The target is receptor-like protein kinase 2, from the 50 kb inversion clade.

Target sequence, possibly a single domain: MAAGNVYSFGVILLELLTGKPAVTDGMELVKWVLSNPTNQDYILDFNVSRTSEAIRNHMLAILNIALVCVSTSPEARPTMKSVLEMLLNTR

Starting nanobody, numbered sequentially along the chain: QVQLQESGGGLVQPGGSLRLSCAASGSISSRYYAGWYRQAPGKQREPVAISSGSGVTTYAEPVKGRFTISRDNAQNKVYLQMNSLKPEDTAVYYCWLLAARSGEASWGQGTQVTVSS

This is the structural model for those sequences.
């Protein structure tokens, strides 16, 4: 599948992880997420991440996947097969 | 943009181990996501291991339990320990950093890993 579909999936993951809607093509959300690399609790949807440390850690592992999906370099974006394999591995 | 140089690739027998190193030309503090990708012949470059700035790791299913990413921010290095290597792991391995502030990715030139008897 084309690299653009993986990007769109990555934006959806970011919406779910942050609880924030993506506007336009998700560029503002991606920029906002990237501006907080050392305080990732700040960007996660607090209503979900606060429920347990295990849930928070799973959200952070999924955040890693989302960030490669929204890479500005299409060649760095994984295939959807790789994305699903990584997602299954976060449990 | 930070420049990256991989080392540690080579030829190894099935079941063997290799440790890849990636030296960065500048600080790779917690403001960088770091990772390793690989590209096998005829295939797309795909991530195998990712580490967030805070040290949270994510692995591709085929390598979990066998590969370990680590980082040494004081020495500006990223490592990939590869154990129990299989012929399917044969690929060029690329170090990768994502600069958090800019969203820009930096890539190394790659190091060949060949797993063959």
């Amino acid at each position: 599948m084309a690299a653009g579909n993986v990007y769109s999936f990555g934006v959806i993951l970011l919406e779910l992880l942050t609880g924030k809607p993506a506007v336009t093509d998700g560029m503002e959300l991606v920029k906002w997420v990237l501006s907080n690399p050392t305080n990732q609790d700040y960007i996660l949807d607090f209503n979900v991440s606060r429920t347990s440390e295990a849930i928070r850690n799973h959200m952070l592992a999924i955040l890693n996947i989302a960030l490669v999906c929204v890479s500005t370099s299409p060649e760095a974006r994984p295939t959807m097969k790789s994305v699903l394999e990584m997602l299954l591995n976060t449990r | 943009q930070v420049q990256l140089q991989e080392s540690g690739g080579g030829l190894v027998q099935p079941g063997g181990s290799l440790r890849l190193s990636c030296a960065a030309s500048g600080s790779i503090s917690s403001r960088y996501y770091a990772g390793w990708y690989r590209q096998a012949p005829g295939k797309q470059r795909e991530p195998v291991a990712i580490s967030s700035g805070s040290g949270v790791t994510t692995y591709a299913e085929p390598v979990k339990g066998r590969f370990t990413i680590s980082r040494d921010n004081a020495q500006n290095k990223v490592y990939l320990q590869m154990n129990s290597l299989k012929p399917e792991d044969t690929a060029v391995y690329y170090c990768w950093l994502l600069a958090a502030r800019s969203g820009e990715a930096s890539w190394g030139q790659g190091t060949q890993v060949t797993v063959s008897s």

Structures and binding outcomes alike are computed, with no experiment behind them.

Mutant 1 has proline in place of Arg31 (CDR1), and valine in place of Ile50 and methionine in place of Val56 (both CDR2). These originally touch, respectively, target Pro37; Asn64 and Val68; and Leu60, Ala61 and Asn64. Do we lose affinity?

Result: Yes, predicted affinity falls sharply. No reliable complex emerges, so no single mutation can be blamed. The starting design remains the parent.

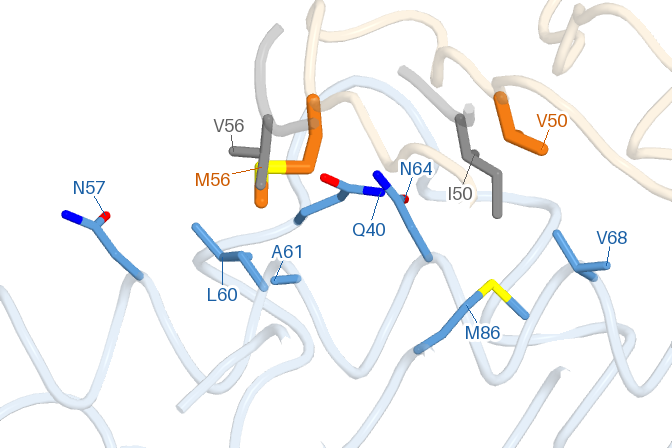
Methionine in place of Val56 and valine in place of Ile50 near target Leu60, Asn64 and Val68, with old side chains gray, new ones orange and the target blue. The close-ups each come from a single predicted structure, whose polar contacts are dashed; the text follows the consensus of the predictions, so the two can differ.

Mutant 2 puts asparagine in place of Ser52, phenylalanine in place of Val56 and methionine in place of Thr58. Ser52 grazes target Gln40 and Asn64, while Thr58 hydrogen-bonds to Asn64 and the Ala61 backbone and rests against Ile65. These mutations would impair recognition: true?

Result: True, predicted recognition is badly impaired. The binding mode is uncertain, but methionine lacks threonine's hydrogen-bonding hydroxyl, a plausible cost.

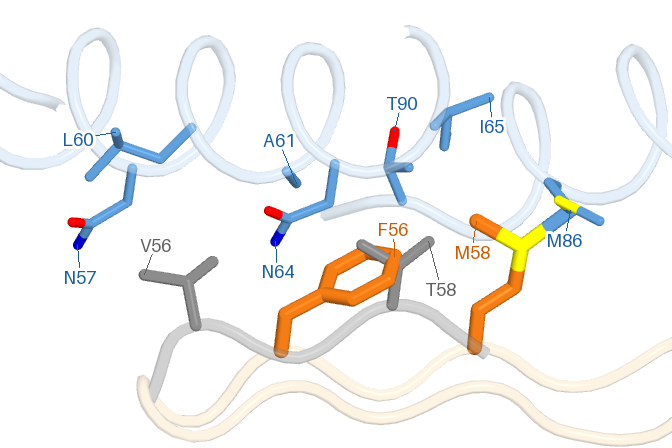
Phenylalanine in place of Val56 and methionine in place of Thr58 near target Leu60, Ala61 and Asn64.

Mutant 3 has lysine in place of Ser52, tyrosine in place of Ser54 and phenylalanine in place of Tyr59, all in CDR2. Ser54 hydrogen-bonds to target Gln40, and the Tyr59 backbone to Asn89. Will the binder engage more strongly?

Result: No, far less strongly in the prediction. Without a dependable pose, contacts cannot explain why.

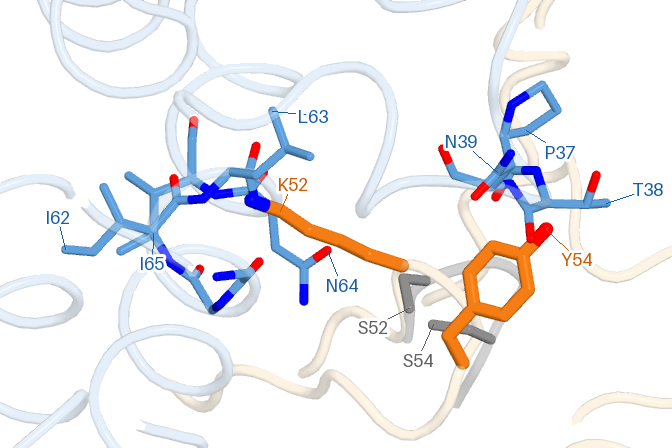
Lysine in place of Ser52 and tyrosine in place of Ser54, overlaid on the parent's pose near target Thr38 and Asn64.

Mutant 4 carries phenylalanine in place of Ile50, isoleucine in place of Val56 and aspartate in place of Thr57, which only brushes target Ala61 and Asn64. What happens to binding?

Result: It is predicted to drop steeply, with no clear docking position. The ring at 50 or the charge at 57 may fit poorly against the target helix.

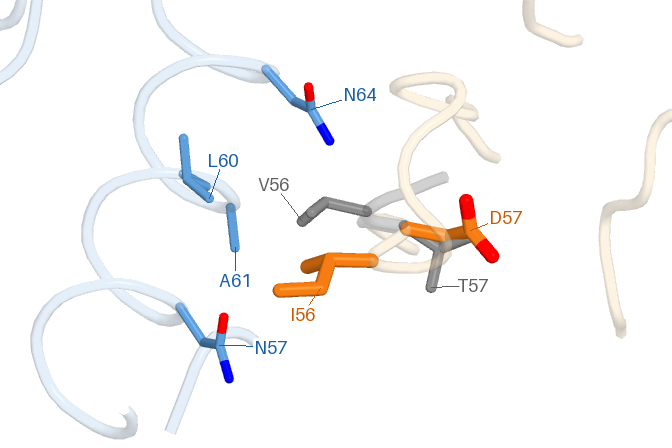
Isoleucine in place of Val56 and aspartate in place of Thr57, overlaid on the parent's pose near target Leu60 and Ala61.

Mutant 5 has lysine in place of Arg31 and, in CDR3, isoleucine in place of Leu98 and leucine in place of Gly103. Leu98 skims target Leu34 and Leu67, and Gly103 skims Leu34 and Thr72. Is this a weaker or stronger partner?

Result: Weaker, the prediction suggests. Leu103 gains packing with target Leu34 and Thr72 and a backbone hydrogen bond to Thr72, while Ile98 stays peripheral. Lys31 largely loses target Pro37, which may outweigh those gains.

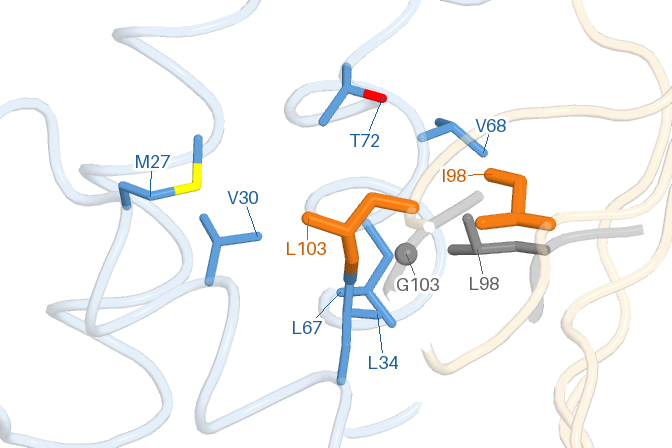
Leucine in place of Gly103 and isoleucine in place of Leu98 near target Leu34, Leu67 and Thr72.

Mutant 6 puts leucine in place of Thr58, asparagine in place of Tyr59 and leucine in place of Ala100, a CDR3 residue lying against target Pro37. Does this cost affinity?

Result: Yes, predicted affinity plunges, and the complex is unresolved. Losing the Thr58 hydroxyl is again a suspect.

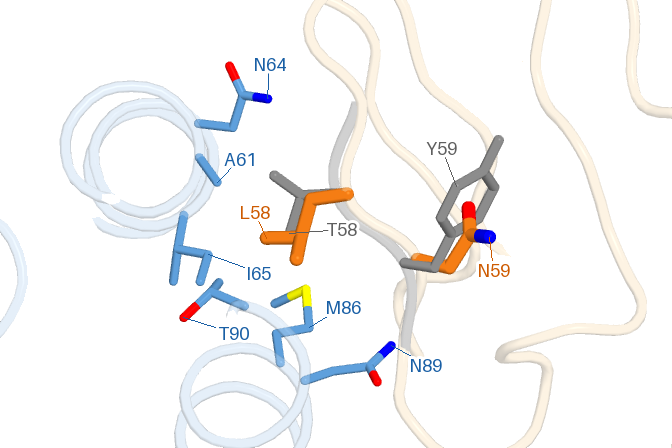
Leucine in place of Thr58 and asparagine in place of Tyr59, overlaid on the parent's pose near target Asn64 and Asn89.

Mutant 7 has threonine in place of Ser54 and tyrosine in place of Thr58, the hydrogen-bond partners of target Gln40 and Asn64. Recognition would suffer: true?

Result: True, modelled recognition suffers greatly, and no convincing pose forms. Tyrosine has a hydroxyl, but probably holds it too far out to replace threonine's.

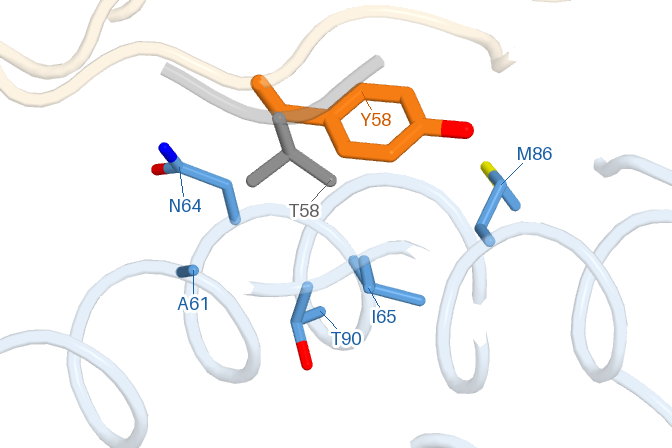
Tyrosine in place of Thr58 near target Ala61, Asn64 and Ile65.

Mutant 8 has leucine in place of Ile50 and isoleucine in place of Val56, both of which lie along the target helix bearing Leu60, Asn64 and Val68. Will the binder engage more strongly?

Result: Yes, more strongly in the prediction, and this becomes the parent. Both positions keep their contacts, Ile56 also reaches target Asn57, and framework Glu46 picks up target Thr79. Small aliphatic adjustments seem to refine the fit. Mutant 4 also carried Ile56, so its trouble probably lay in its other mutations.

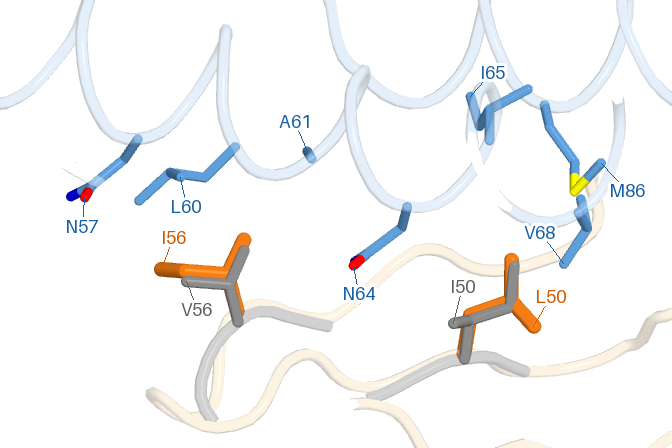
Isoleucine in place of Val56 and leucine in place of Ile50 near target Asn57, Leu60 and Val68.

Mutant 9 puts tryptophan in place of Tyr32, a CDR1 residue with no lasting target contact, and tryptophan in place of Ile56, which sits against target Asn57, Leu60 and Ala61. What happens to binding?

Result: Predicted binding goes far down, leaving no trustworthy pose. Tryptophan may be too bulky at 56.

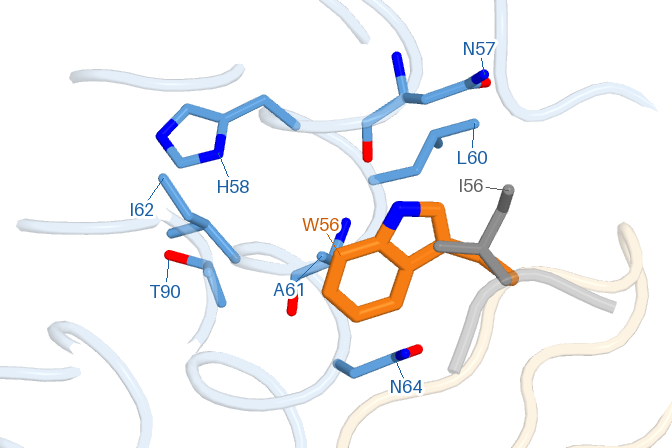
Tryptophan in place of Ile56, overlaid on the parent's pose near target Asn57, Leu60 and Ala61.

Mutant 10 has glutamate in place of Tyr33, valine in place of Leu50 and glycine in place of Thr58. Tyr33, in CDR1, hydrogen-bonds to target Gln40 and leans on Leu67; the other two flank Asn64. Is this a weaker or stronger partner?

Result: Much weaker, as modelled, with no settled placement. All three side chains shrink, probably stripping packing from the central interface.

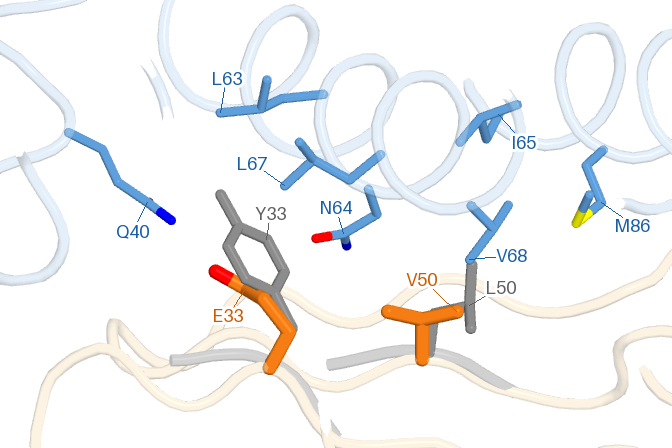
Glutamate in place of Tyr33 and valine in place of Leu50, overlaid on the parent's pose near target Gln40, Leu67 and Val68.

Mutant 11 carries phenylalanine in place of Ser54, leucine in place of Tyr59 and glutamate in place of Ala105. The first two hydrogen-bond to target Gln40 and Asn89, while Ala105, in CDR3, makes no consistent contact. Do we lose affinity?

Result: No, we gain predicted affinity, and this is the new parent. Phe54 trades its hydrogen bond for packing against target Thr38, Glu105 hydrogen-bonds to Ser71, and Leu59 keeps the backbone bond to Asn89. Framework contacts also shift, but the new ring and polar bond plausibly help.

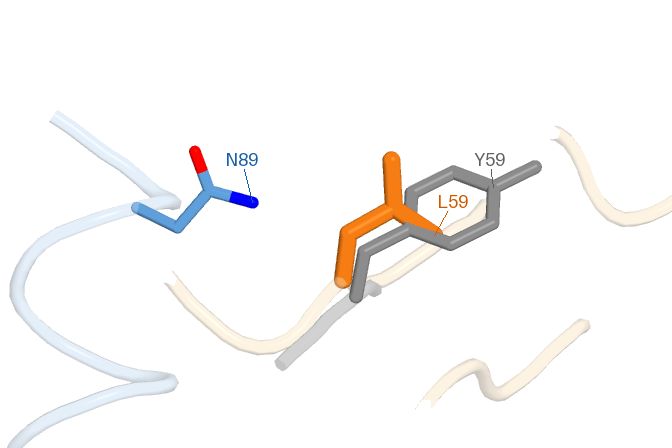
Leucine in place of Tyr59 beside target Asn89.

Mutant 12 has arginine in place of Tyr33, tyrosine in place of Phe54 and serine in place of Ala100. The outgoing residues touch, respectively, target Gln40 and Leu67; Thr38; and Pro37. These mutations would impair recognition: true?

Result: Not true; predicted recognition improves, making this the parent. Arg33 lies against target Leu63 and Leu67 and hydrogen-bonds to Asn64, so its greasy stem and polar tip seem to suit this mixed surface. Tyr54 covers target Thr38 and Gln40, while Ser100 merely grazes Leu34. Mutant 3 also had Tyr54, so its outcome probably reflects the surrounding sequence.

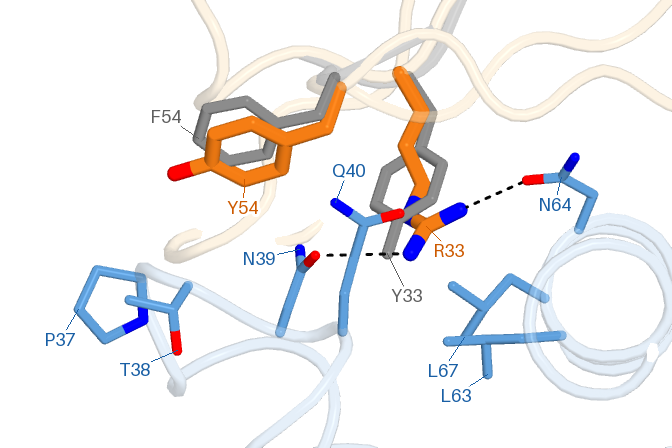
Arginine in place of Tyr33 and tyrosine in place of Phe54 near target Thr38, Gln40, Asn64 and Leu67.

Mutant 13 puts valine in place of Arg33 and tyrosine in place of Ile56, both of which touch the target helix around Asn64. Will the binder engage more strongly?

Result: No, far less strongly by prediction, and no credible complex forms. Valine cannot match arginine's reach, and every aromatic tried at 56 has accompanied a large loss.

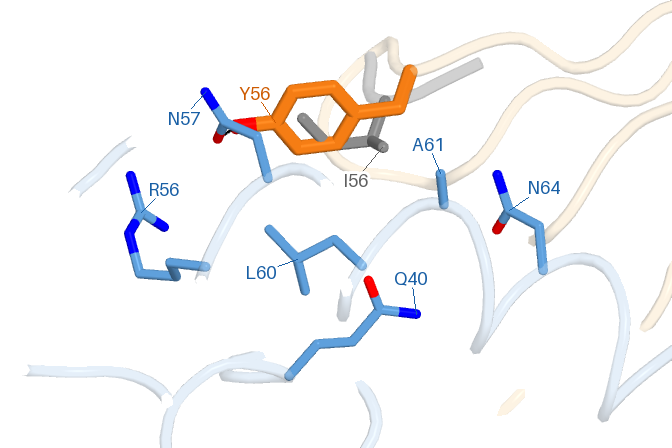
Tyrosine in place of Ile56 near target Asn57, Leu60 and Ala61.

Mutant 14 has tyrosine in place of Arg33, glycine in place of Tyr54 and tyrosine in place of Ser100. This removes the side chains on target Leu63 and Thr38, and one skimming Leu34. What happens to binding?

Result: It likely goes down, according to the model. Tyr33 and Tyr100 both hydrogen-bond to target Gln40, and rest on Leu67 and Pro37 respectively. That apparently cannot make up for losing arginine's contacts and the ring at 54, where glycine holds nothing.

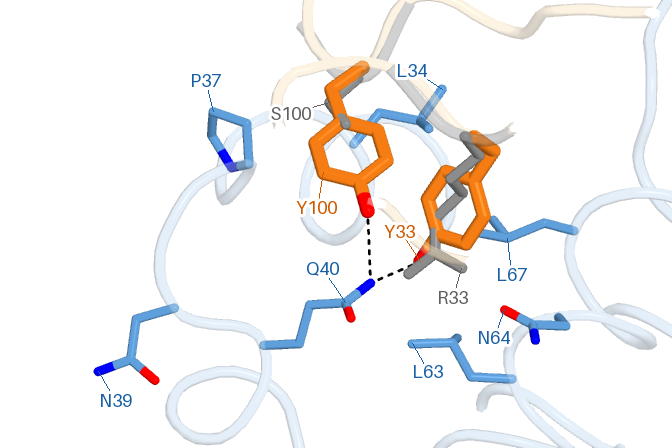
Tyrosine in place of both Arg33 and Ser100 near target Pro37, Gln40 and Leu67.

Mutant 15 carries aspartate in place of Ser52, glutamine in place of Tyr54 and glutamate in place of Ser100. Of these, only Tyr54 has substantial contacts, with target Thr38 and Gln40. Is this a weaker or stronger partner?

Result: Weaker, the prediction indicates. Asp52 hydrogen-bonds to target Gln40, but Gln54 and Glu100 make only glancing contact. Lost packing at 54 is a likely cause.

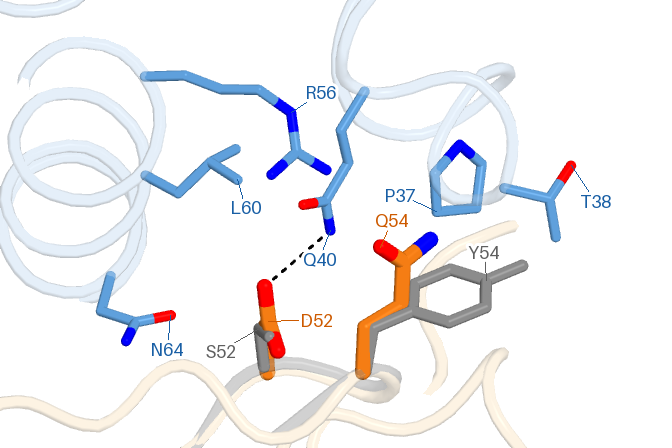
Glutamine in place of Tyr54 and aspartate in place of Ser52 near target Thr38 and Gln40.

Mutant 16 has aspartate in place of Ser52, arginine in place of Tyr54 and serine in place of Arg101. Ser52 and Tyr54 lie by target Gln40, while Arg101, in CDR3, shares a backbone hydrogen bond with Leu34. Do we lose affinity?

Result: No, predicted affinity is roughly kept, and the parent stays. Arg54 forms a salt bridge with target Asp41 and packs against Leu60, but approaches the like-charged target Arg56. Ser101 loses the backbone bond and Asp52 adds little, so gains and losses may cancel.

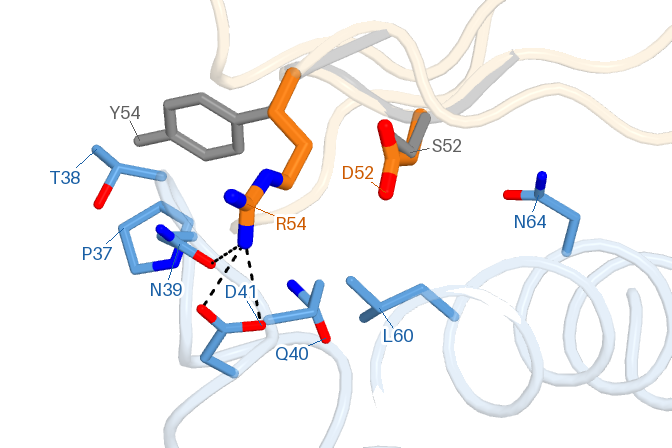
Arginine in place of Tyr54 and aspartate in place of Ser52 near target Asp41 and Leu60.

The best design is mutant 12, which inherits from mutants 8 and 11. It is predicted to bind far better than the start, with moderate confidence in the interface.

Final sequence: QVQLQESGGGLVQPGGSLRLSCAASGSISSRYRAGWYRQAPGKQREPVALSSGYGITTLAEPVKGRFTISRDNAQNKVYLQMNSLKPEDTAVYYCWLLASRSGEESWGQGTQVTVSS

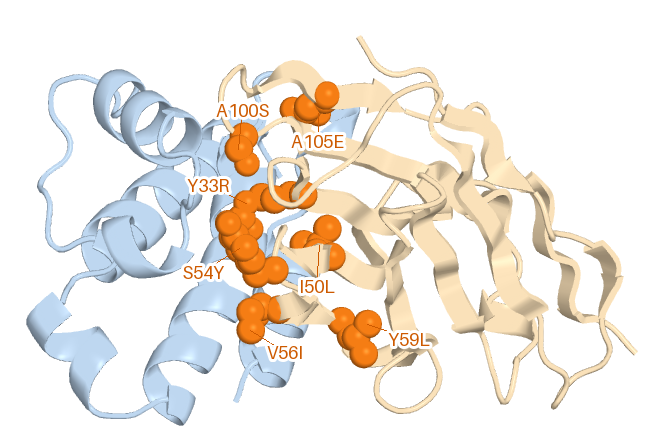
The final complex, with the target pale blue, the binder pale orange and side chains that differ from the start as orange spheres.

The predictions favor a close fit along the target helix around Asn64: arginine at binder position 33, leucine at 50, isoleucine at 56 and the hydrogen-bonding threonine at 58. They favor a large side chain at 54, either an aromatic against target Thr38 or possibly arginine reaching Asp41, and glutamate at 105 facing Ser71. Position 59 binds through its backbone and accepts leucine. The unchanged binder residues Tyr37, Glu46, Pro47, Trp96 and Trp107 supply further contacts, spanning target Val68 to Met86.

Mutations were always tested in groups, so individual preferences remain inferences. Even so, the predictions argue against replacing Thr58, putting aromatics or methionine at 56, using valine or phenylalanine at 50, and shortening the side chain at 33.